# Mutating a nanobody against THEM4

The target is acyl-coenzyme A thioesterase THEM4: MESSFECRDDYEGYPGQLHGGVIAMLLDGVMTNCLFATGRVAVTAELGIRYLHPVRTNVPALVRARVERARTRLQIVVAELIQDGKVKARASAKFLEASKPRSPQAPKPKAPSVNG

The starting nanobody, numbered sequentially along its chain, is: QVQLQESGGGLVQAGGSLRLSCAASGRTSSTYQMGWFRQAPGKEREFVATIMLLFGITYYTDSVKGRFTISRDNAKNTVYLQMNSLKPDDTAVYYCAAMDGSLLGRGLLYRFHYWGQGTQVTVSS

Backbone model:
């Protein structure tokens, strides 16, 4: 799973540097969407982030994630934020399915009756 | 608390295009992501595309990259799925889904909390 992000300067923390909270949200987003693309839903997560180098504003960032380890109820996903070919931040997360495996009914998790 | 209404489904010939819309109403201010999932008869639901509403960053399943584009209009609380170069394998019911960011902080449950009723997309050869 990967995507590109414009690191607009309205997302600054320190001048010229992307806010650490924005970096965390980008890494969270790519990991969770990586997980959803594997057909997983409804998980509890632990999230760890390592900030390695400043992420510059106005330079495009690549975010990418992969499933590092998969078991029936456990997914470990890792992610990187990259600028100019350098890894600027890393993340890992544990995703646990809450109570049961994926259901073919999850797109309609009886949600029409719950929504109505 | 959030209601989702899809529109724009229909019948189209292979190679054709459709644009799906999903209008969100209700308490939408904490919506973290919105996206599209699809389910073909006899198959499990599959992820199609998502957009993080705050940053506009997008994610796609591999089979739709370069053909489908997710976008948003935050003023209308609406997301769109532009589907180009449609193939018979794209035939499915397409569901809009929304993830509430406030619920993530109350138990770290990573899921789409709200779902639309679905709109049928049929691609004929």
């Amino acid at each position: 799973m990967e995507s590109s992000f414009e690191c607009r300067d309205d997302y600054e923390g320190y001048p010229g540097q992307l806010h650490g909270g924005v970096i965390a949200m980008l890494l969270d987003g790519v990991m969770t969407n990586c997980l959803f693309a594997t057909g997983r839903v409804a998980v509890t997560a632990e999230l760890g982030i390592r900030y390695l180098h400043p992420v510059r504003t106005n330079v495009p960032a690549l975010v990418r994630a992969r499933v590092e380890r998969a078991r029936t109820r456990l997914q470990i996903v890792v992610a990187e934020l990259i600028q100019d070919g350098k890894v600027k931040a890393r993340a890992s997360a544990k995703f646990l399915e809450a109570s049961k495996p994926r259901s073919p009914q999850a797109p309609k998790p009886k949600a029409p009756s719950v929504n109505g | 608390q959030v209601q989702l209404q899809e529109s724009g489904g229909g019948l189209v010939q292979a190679g054709g295009s459709l644009r799906l819309s999903c209008a969100a109403s209700g308490r939408t201010s904490s919506t973290y992501q919105m996206g599209w999932f699809r389910q073909a008869p006899g198959k499990e639901r599959e992820f199609v595309a998502t957009i993080m509403l705050l940053f506009g960053i997008t994610y796609y399943t591999d089979s739709v990259k370069g053909r489908f584009t997710i976008s948003r209009d935050n003023a209308k609380n609406t997301v769109y799925l532009q589907m180009n170069s449609l193939k018979p394998d794209d035939t499915a019911v397409y569901y809009c889904a929304a993830m509430d960011g406030s619920l993530l902080g109350r138990g770290l449950l990573y899921r789409f909390h709200y779902w639309g009723q679905g709109t049928q997309v049929t691609v004929s050869s």

All structures and binding outcomes here are computed predictions, with no experiments behind them.

1. The first variant puts leucine in place of Phe55 and glutamine in place of Tyr59, both in the binder's CDR2. Phe55 sits against the target's Phe5, Tyr11, Val22 and Met25, while Tyr59 lies across Met1, Ser3, Gly29, Val30 and Asn33, hydrogen bonding to the Val30 backbone. Carrying both mutations, the binder is predicted to be severely impaired, and no reliable binding pose emerges. Removing two aromatic rings may cost too much packing, but the mutations' effects can't be separated here.

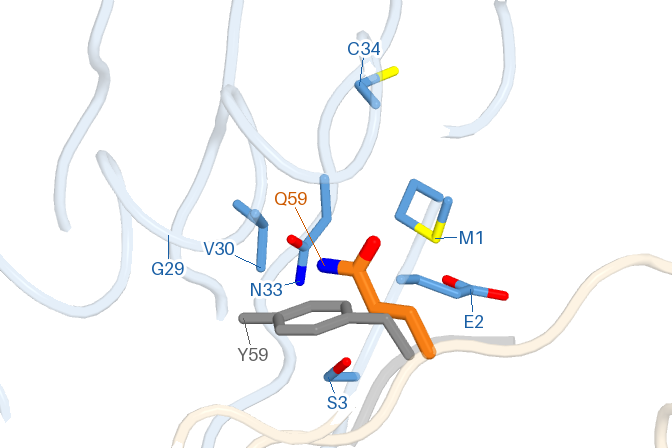
Glutamine in place of Tyr59 beside the target's Met1, Ser3, Gly29, Val30 and Asn33, with the old side chain gray, the new one orange and target residues blue. Each close-up shows one of several predicted models, with close polar atoms joined by dashes; the discussion ignores those that don't recur across predictions.

2. Next comes histidine in place of Thr50, a CDR2 residue that hydrogen bonds to the target's helical Asn33. All told, this variant is predicted to bind far more weakly than the baseline, still the starting design. Histidine keeps the bond and rests against Asn33, but the binder's Tyr32 loses its bond to the target's Asp28, and CDR2 loses some contact with Ser3 and Phe5. The ring is probably too bulky for this spot.

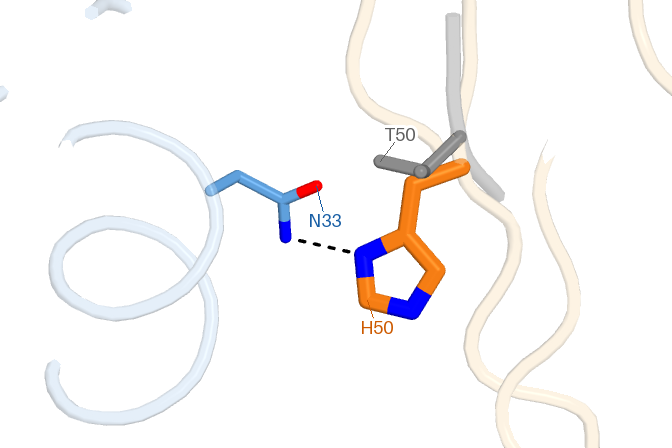
Histidine in place of Thr50, with the target's Asn33.

3. In CDR3, arginine goes in place of Leu108, which only grazes the target's Val43. The predicted outcome is a gain, and this variant becomes the baseline. Residue 108 now makes a backbone-to-backbone hydrogen bond with Thr44 on a target strand, although the binder's Tyr32 and Tyr110 let go of Asp28 and Phe95, respectively. Arginine may suit a largely exposed position better than leucine, letting the loop settle against the strand.

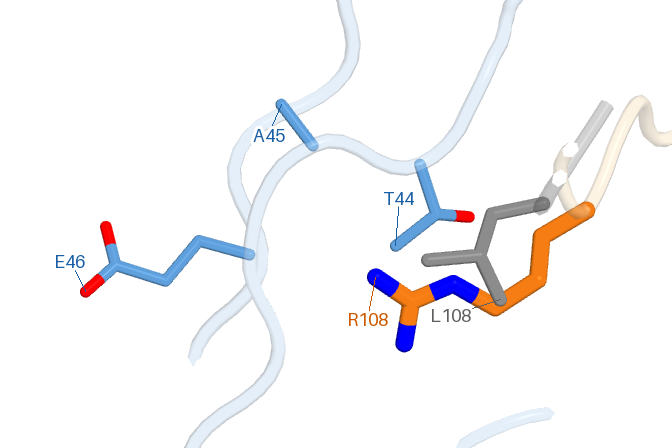
Arginine in place of Leu108, near the target's Thr44, Ala45 and Glu46.

4. Arg111, also in CDR3, brushes the target's Phe36 and Val41. When tyrosine is introduced in its place, predicted binding is weakened, so arginine stays. The new ring does lean on Val41, and the contacts offer no clear explanation for the loss.

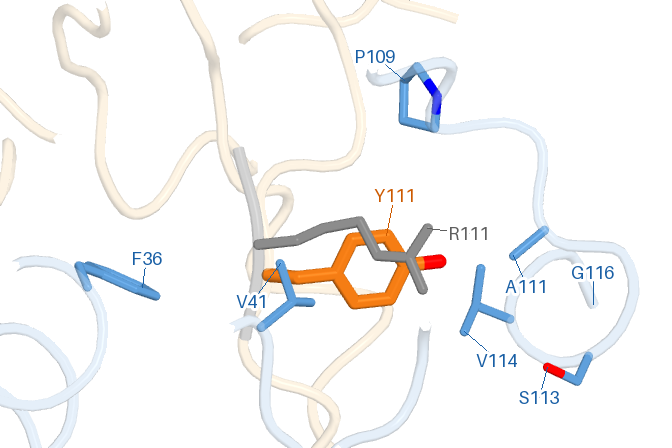
Tyrosine in place of Arg111, with the target's Phe36, Val41 and residues of its C-terminal tail.

5. Arg108 holds the target's Thr44 through its backbone. Were the binder to take on glycine in place of Arg108, the expected result would be a loss of binding, so the baseline stands. The backbone bond survives, and the binder's Leu103 and Tyr110 even pick up contacts with Asp28 and Phe95, respectively. That bond alone therefore seems insufficient to explain arginine's advantage. Glycine may leave the loop too flexible.

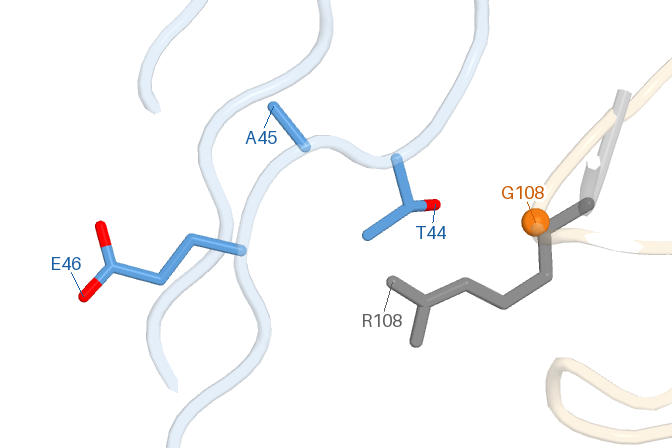
Glycine in place of Arg108, near the target's Thr44, Ala45 and Glu46.

6. This variant has tyrosine in place of Ile57 in CDR2 and arginine in place of Tyr110 in CDR3. Ile57 nestles against the target's Ser3, Phe5 and Leu26. Tyr110 hydrogen bonds to Asp28, touches Thr32, Phe36 and Thr44, and pairs backbones with Ala42. The doubly mutated binder is predicted to grip far less tightly and is set aside. Yet Tyr57 adds a bond to the Ser3 backbone and reaches Ser4 and Val63, while Arg110 forms a salt bridge with Asp28 and bonds to Thr32 and Thr44. The binder's Tyr59 does lose Ser3. Crowding at 57 or burying a charge at 110 could outweigh the new bonds.

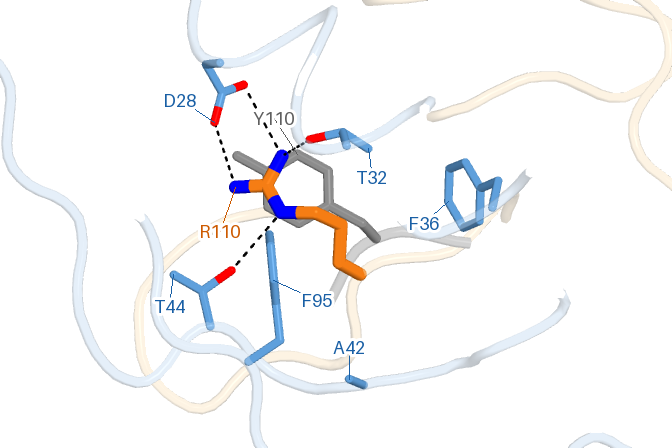
Arginine in place of Tyr110, among the target's Asp28, Thr32, Phe36, Ala42, Thr44 and Phe95.

7. Now phenylalanine goes in place of Ile57, and proline in place of CDR3's Phe112. The isoleucine contacts the target's Ser3, Phe5 and Leu26, and Phe112 rests on Phe36. With this pair, the binder's predicted binding is greatly impaired relative to the baseline, which is kept. Phe57 extends to Met1 and Val30, and Pro112 still meets Phe36, but the pose moves. Binder residues rearrange around Phe36, and Thr50 loses its bond to Asn33. Either a larger side chain at 57 or proline's constraint on the CDR3 backbone could be responsible.

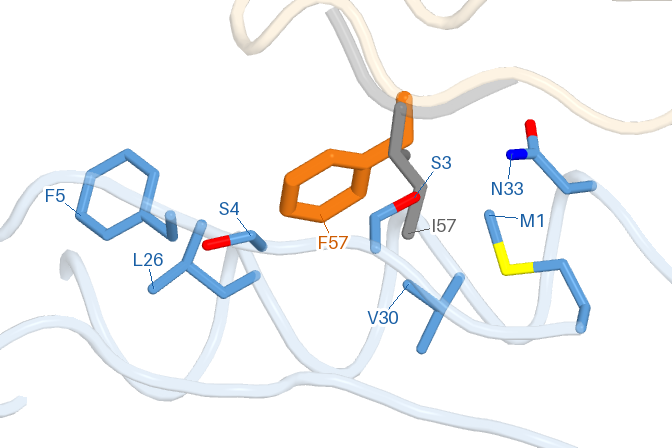
Phenylalanine in place of Ile57 near the target's Met1, Ser3, Phe5, Leu26 and Val30, with the earlier binder overlaid on the variant's pose.

8. Phenylalanine in place of Tyr59 removes just a hydroxyl from the ring that covers the target's Met1, Ser3, Gly29, Val30 and Asn33. Altogether, the variant is computed to bind more strongly, and it becomes the baseline. The ring keeps the same neighbors. Tyrosine's original bond to Val30 is already absent in the preceding baseline, so the gain plausibly comes from no longer burying a polar group without a partner.

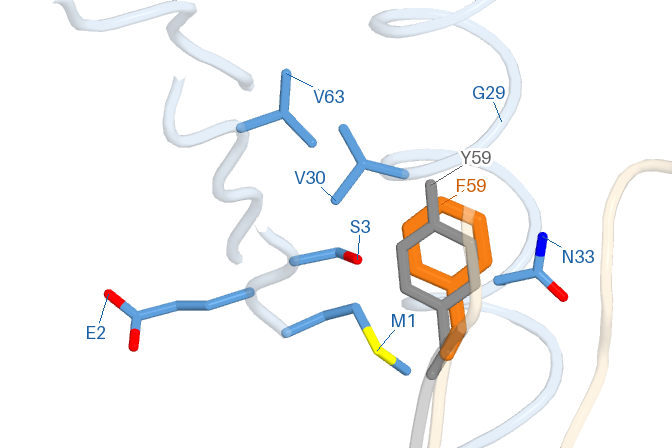
Phenylalanine in place of Tyr59, with the target's Met1, Ser3, Gly29, Val30 and Asn33.

9. Tryptophan goes in place of Leu109, a CDR3 residue resting on the target's Val43. Against the baseline, the predicted outcome is a wash, and leucine is retained. Tryptophan finds no lasting contact with the target, which suggests that the leucine's touch on Val43 contributes little.

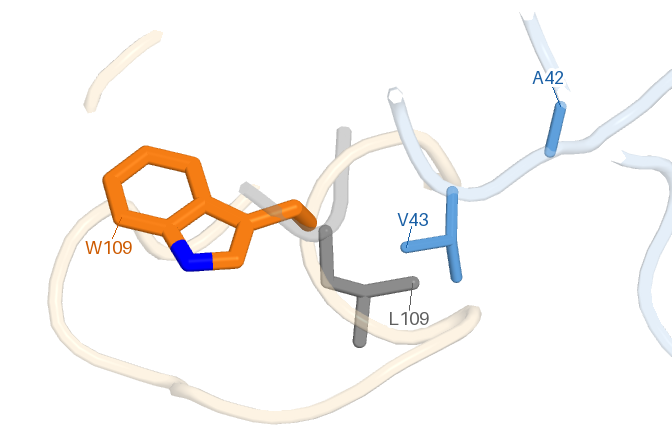
Tryptophan in place of Leu109, near the target's Ala42 and Val43.

10. The binder's Tyr110 bonds to the target's Asp28 and the Ala42 backbone, and fits against Thr32, Phe36 and Thr44. When glutamate is introduced in place of Tyr110, modelled binding is sharply weakened, and the baseline holds. Glutamate merely skims Val43, the binder repositions, and its Phe47 and Ile57 lose contacts as well. The likely cause is twofold: the ring's packing is gone, and a negative charge is poorly suited to a site beside Asp28.

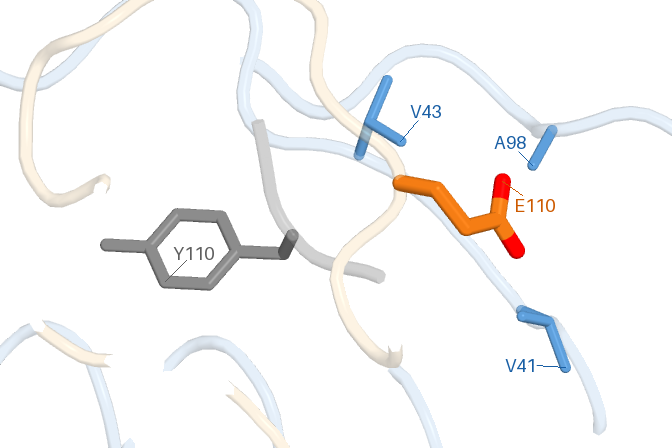
Glutamate in place of Tyr110 near the target's Val41, Val43 and Ala98, with the earlier binder overlaid on the variant's pose.

11. His113 in CDR3 has no consistent contact with the target. Were the binder to take on asparagine in place of His113, no real change in binding would be expected, so histidine remains. Asparagine also stays clear of the target, though the pose shifts and the binder's Arg111 meets the target's Arg102. Position 113 appears to lie outside the working interface.

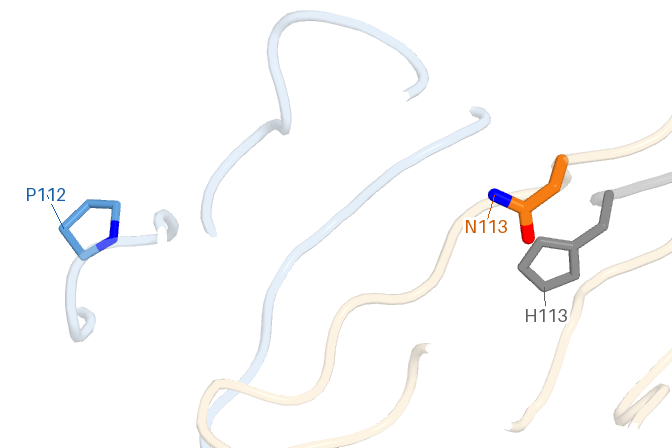
Asparagine in place of His113, with the target's Pro112.

12. Back in CDR2, isoleucine goes in place of Leu54 and leucine in place of Phe55. Leu54 lightly touches the target's Tyr11 and Met25, while Phe55 occupies the patch formed by Phe5, Tyr11, Val22 and Met25. This form of the binder is predicted to grip more tightly and becomes the baseline. Ile54 stays marginal, but Leu55 keeps the ring's partners and adds Leu26. A branched side chain may fit this hydrophobic patch better than a flat ring. Leu55 is evidently tolerated here, which points to Gln59 as the likelier problem in the first variant.

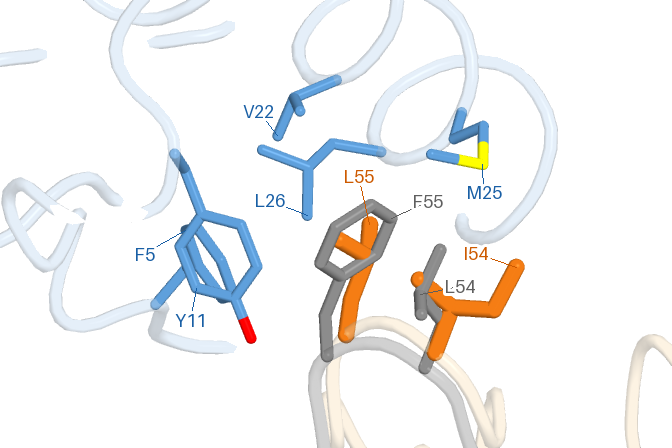
Leucine in place of Phe55 and isoleucine in place of Leu54, with the target's Phe5, Tyr11, Val22, Met25 and Leu26.

13. Leucine in place of Ile54 reverses one of those mutations, at a residue that just reaches the target's Tyr11 and Met25. Carrying it, the binder is essentially unchanged in predicted binding, and the baseline keeps isoleucine. Leu54 settles against Met25 to no apparent benefit. Since either residue serves at 54, the previous gain can reasonably be credited to Leu55.

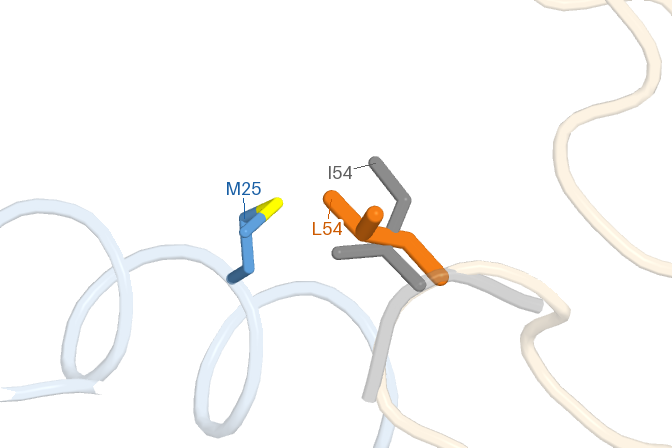
Leucine in place of Ile54, beside the target's Met25.

14. Asparagine goes in place of the binder's Leu55, which is tucked among the target's Phe5, Tyr11, Val22, Met25 and Leu26. All told, this variant is predicted to bind more weakly, so leucine stays. Of those partners, asparagine retains only Phe5. It resembles leucine in shape, but its polar amide is probably a poor match for such a greasy surface.

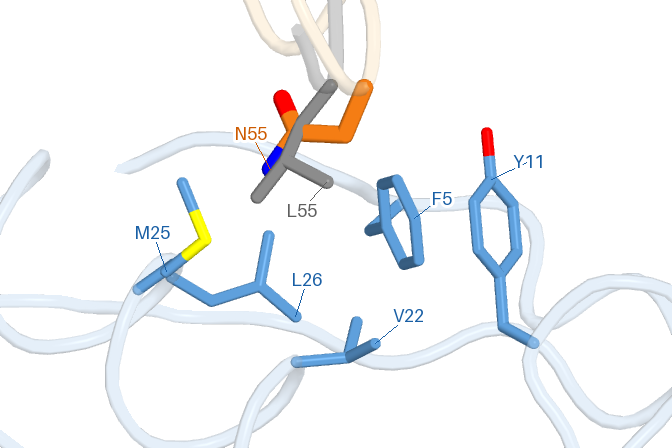
Asparagine in place of Leu55, with the target's Phe5, Tyr11, Val22, Met25 and Leu26.

15. This variant combines phenylalanine in place of Met52 in CDR2 with tyrosine in place of Arg111. Met52 lies along the target helix at Met25 and Gly29, and Arg111 now contacts Ala42. The computed outcome is a large loss, and neither mutation is kept. Phe52 holds only Gly29, while Tyr111 meets Val41 and Pro101. The binder's Tyr32, which has regained its bond to Asp28 in the baseline, loses it again, and its Arg45 leaves Pro104. Tyr111 was already unfavorable alone, and a rigid ring at 52 may add to the damage.

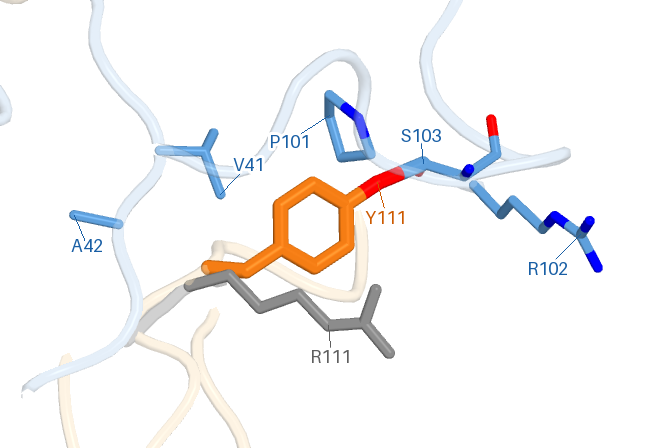
Tyrosine in place of Arg111, near the target's Val41, Ala42, Pro101, Arg102 and Ser103.

16. Phenylalanine goes in place of Leu55, and tryptophan in place of CDR3's Gly107. Leu55 contacts the target's Phe5, Tyr11, Val22, Met25 and Leu26, whereas Gly107 skirts Thr44 and Ala45. When both are introduced, predicted binding is weakened, and the baseline is unchanged. Phe55 reaches the same residues as leucine, Trp107 only brushes Val43, and the binder's Tyr32 loses its bond to Asp28. This fits the earlier preference for leucine at 55, though tryptophan may also disturb the loop.

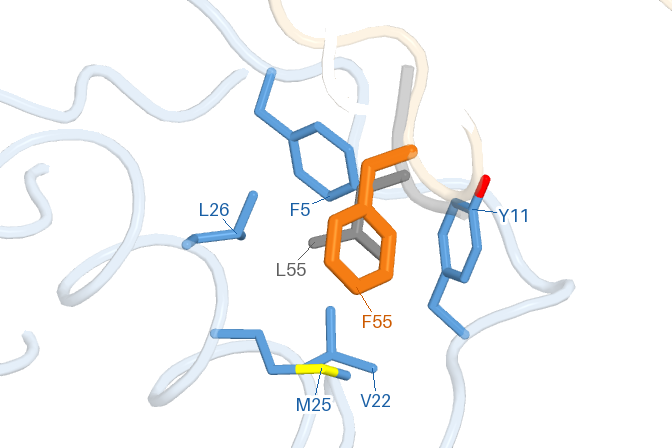
Phenylalanine in place of Leu55, with the target's Phe5, Tyr11, Val22, Met25 and Leu26.

The best design overall is variant 12, which differs from the start by Ile54, Leu55, Phe59 and Arg108. It is predicted to bind far better than the starting nanobody, with a confidently modelled interface.

Its sequence is: QVQLQESGGGLVQAGGSLRLSCAASGRTSSTYQMGWFRQAPGKEREFVATIMLILGITFYTDSVKGRFTISRDNAKNTVYLQMNSLKPDDTAVYYCAAMDGSLLGRGRLYRFHYWGQGTQVTVSS

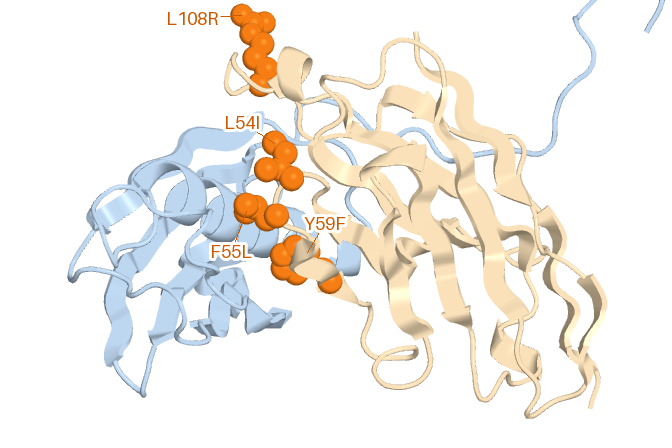
The final complex, with the target pale blue, the binder pale orange and the side chains that differ from the start as orange spheres.

For this target, the predictions favor a close-fitting hydrophobic CDR2 laid across the N-terminal strand and the helix beside it. Binder position 55 does best with leucine, facing the target's Phe5, Tyr11, Val22, Met25 and Leu26, and position 59 with phenylalanine, over Gly29 and Val30. The binder's Met52 and Ile57 fill out this surface and are safest left alone, although their aromatic replacements were only tried alongside other mutations. Position 50 favors a small polar residue that can bond to the target's Asn33.

In CDR3, the predictions favor tyrosine at 110, which combines packing with a hydrogen bond to the target's Asp28, and arginine at 108 and 111. The binder's Phe47, Met99 and Phe112 cover the target's Phe36, while positions 54, 109 and 113 tolerate the substitutions tried. The things to avoid are bulk at 50, a polar side chain at 55, glycine at 108, a negative charge at 110 and tyrosine at 111. Extra contacts alone are a poor guide, since several variants gain them and are still predicted to bind more weakly.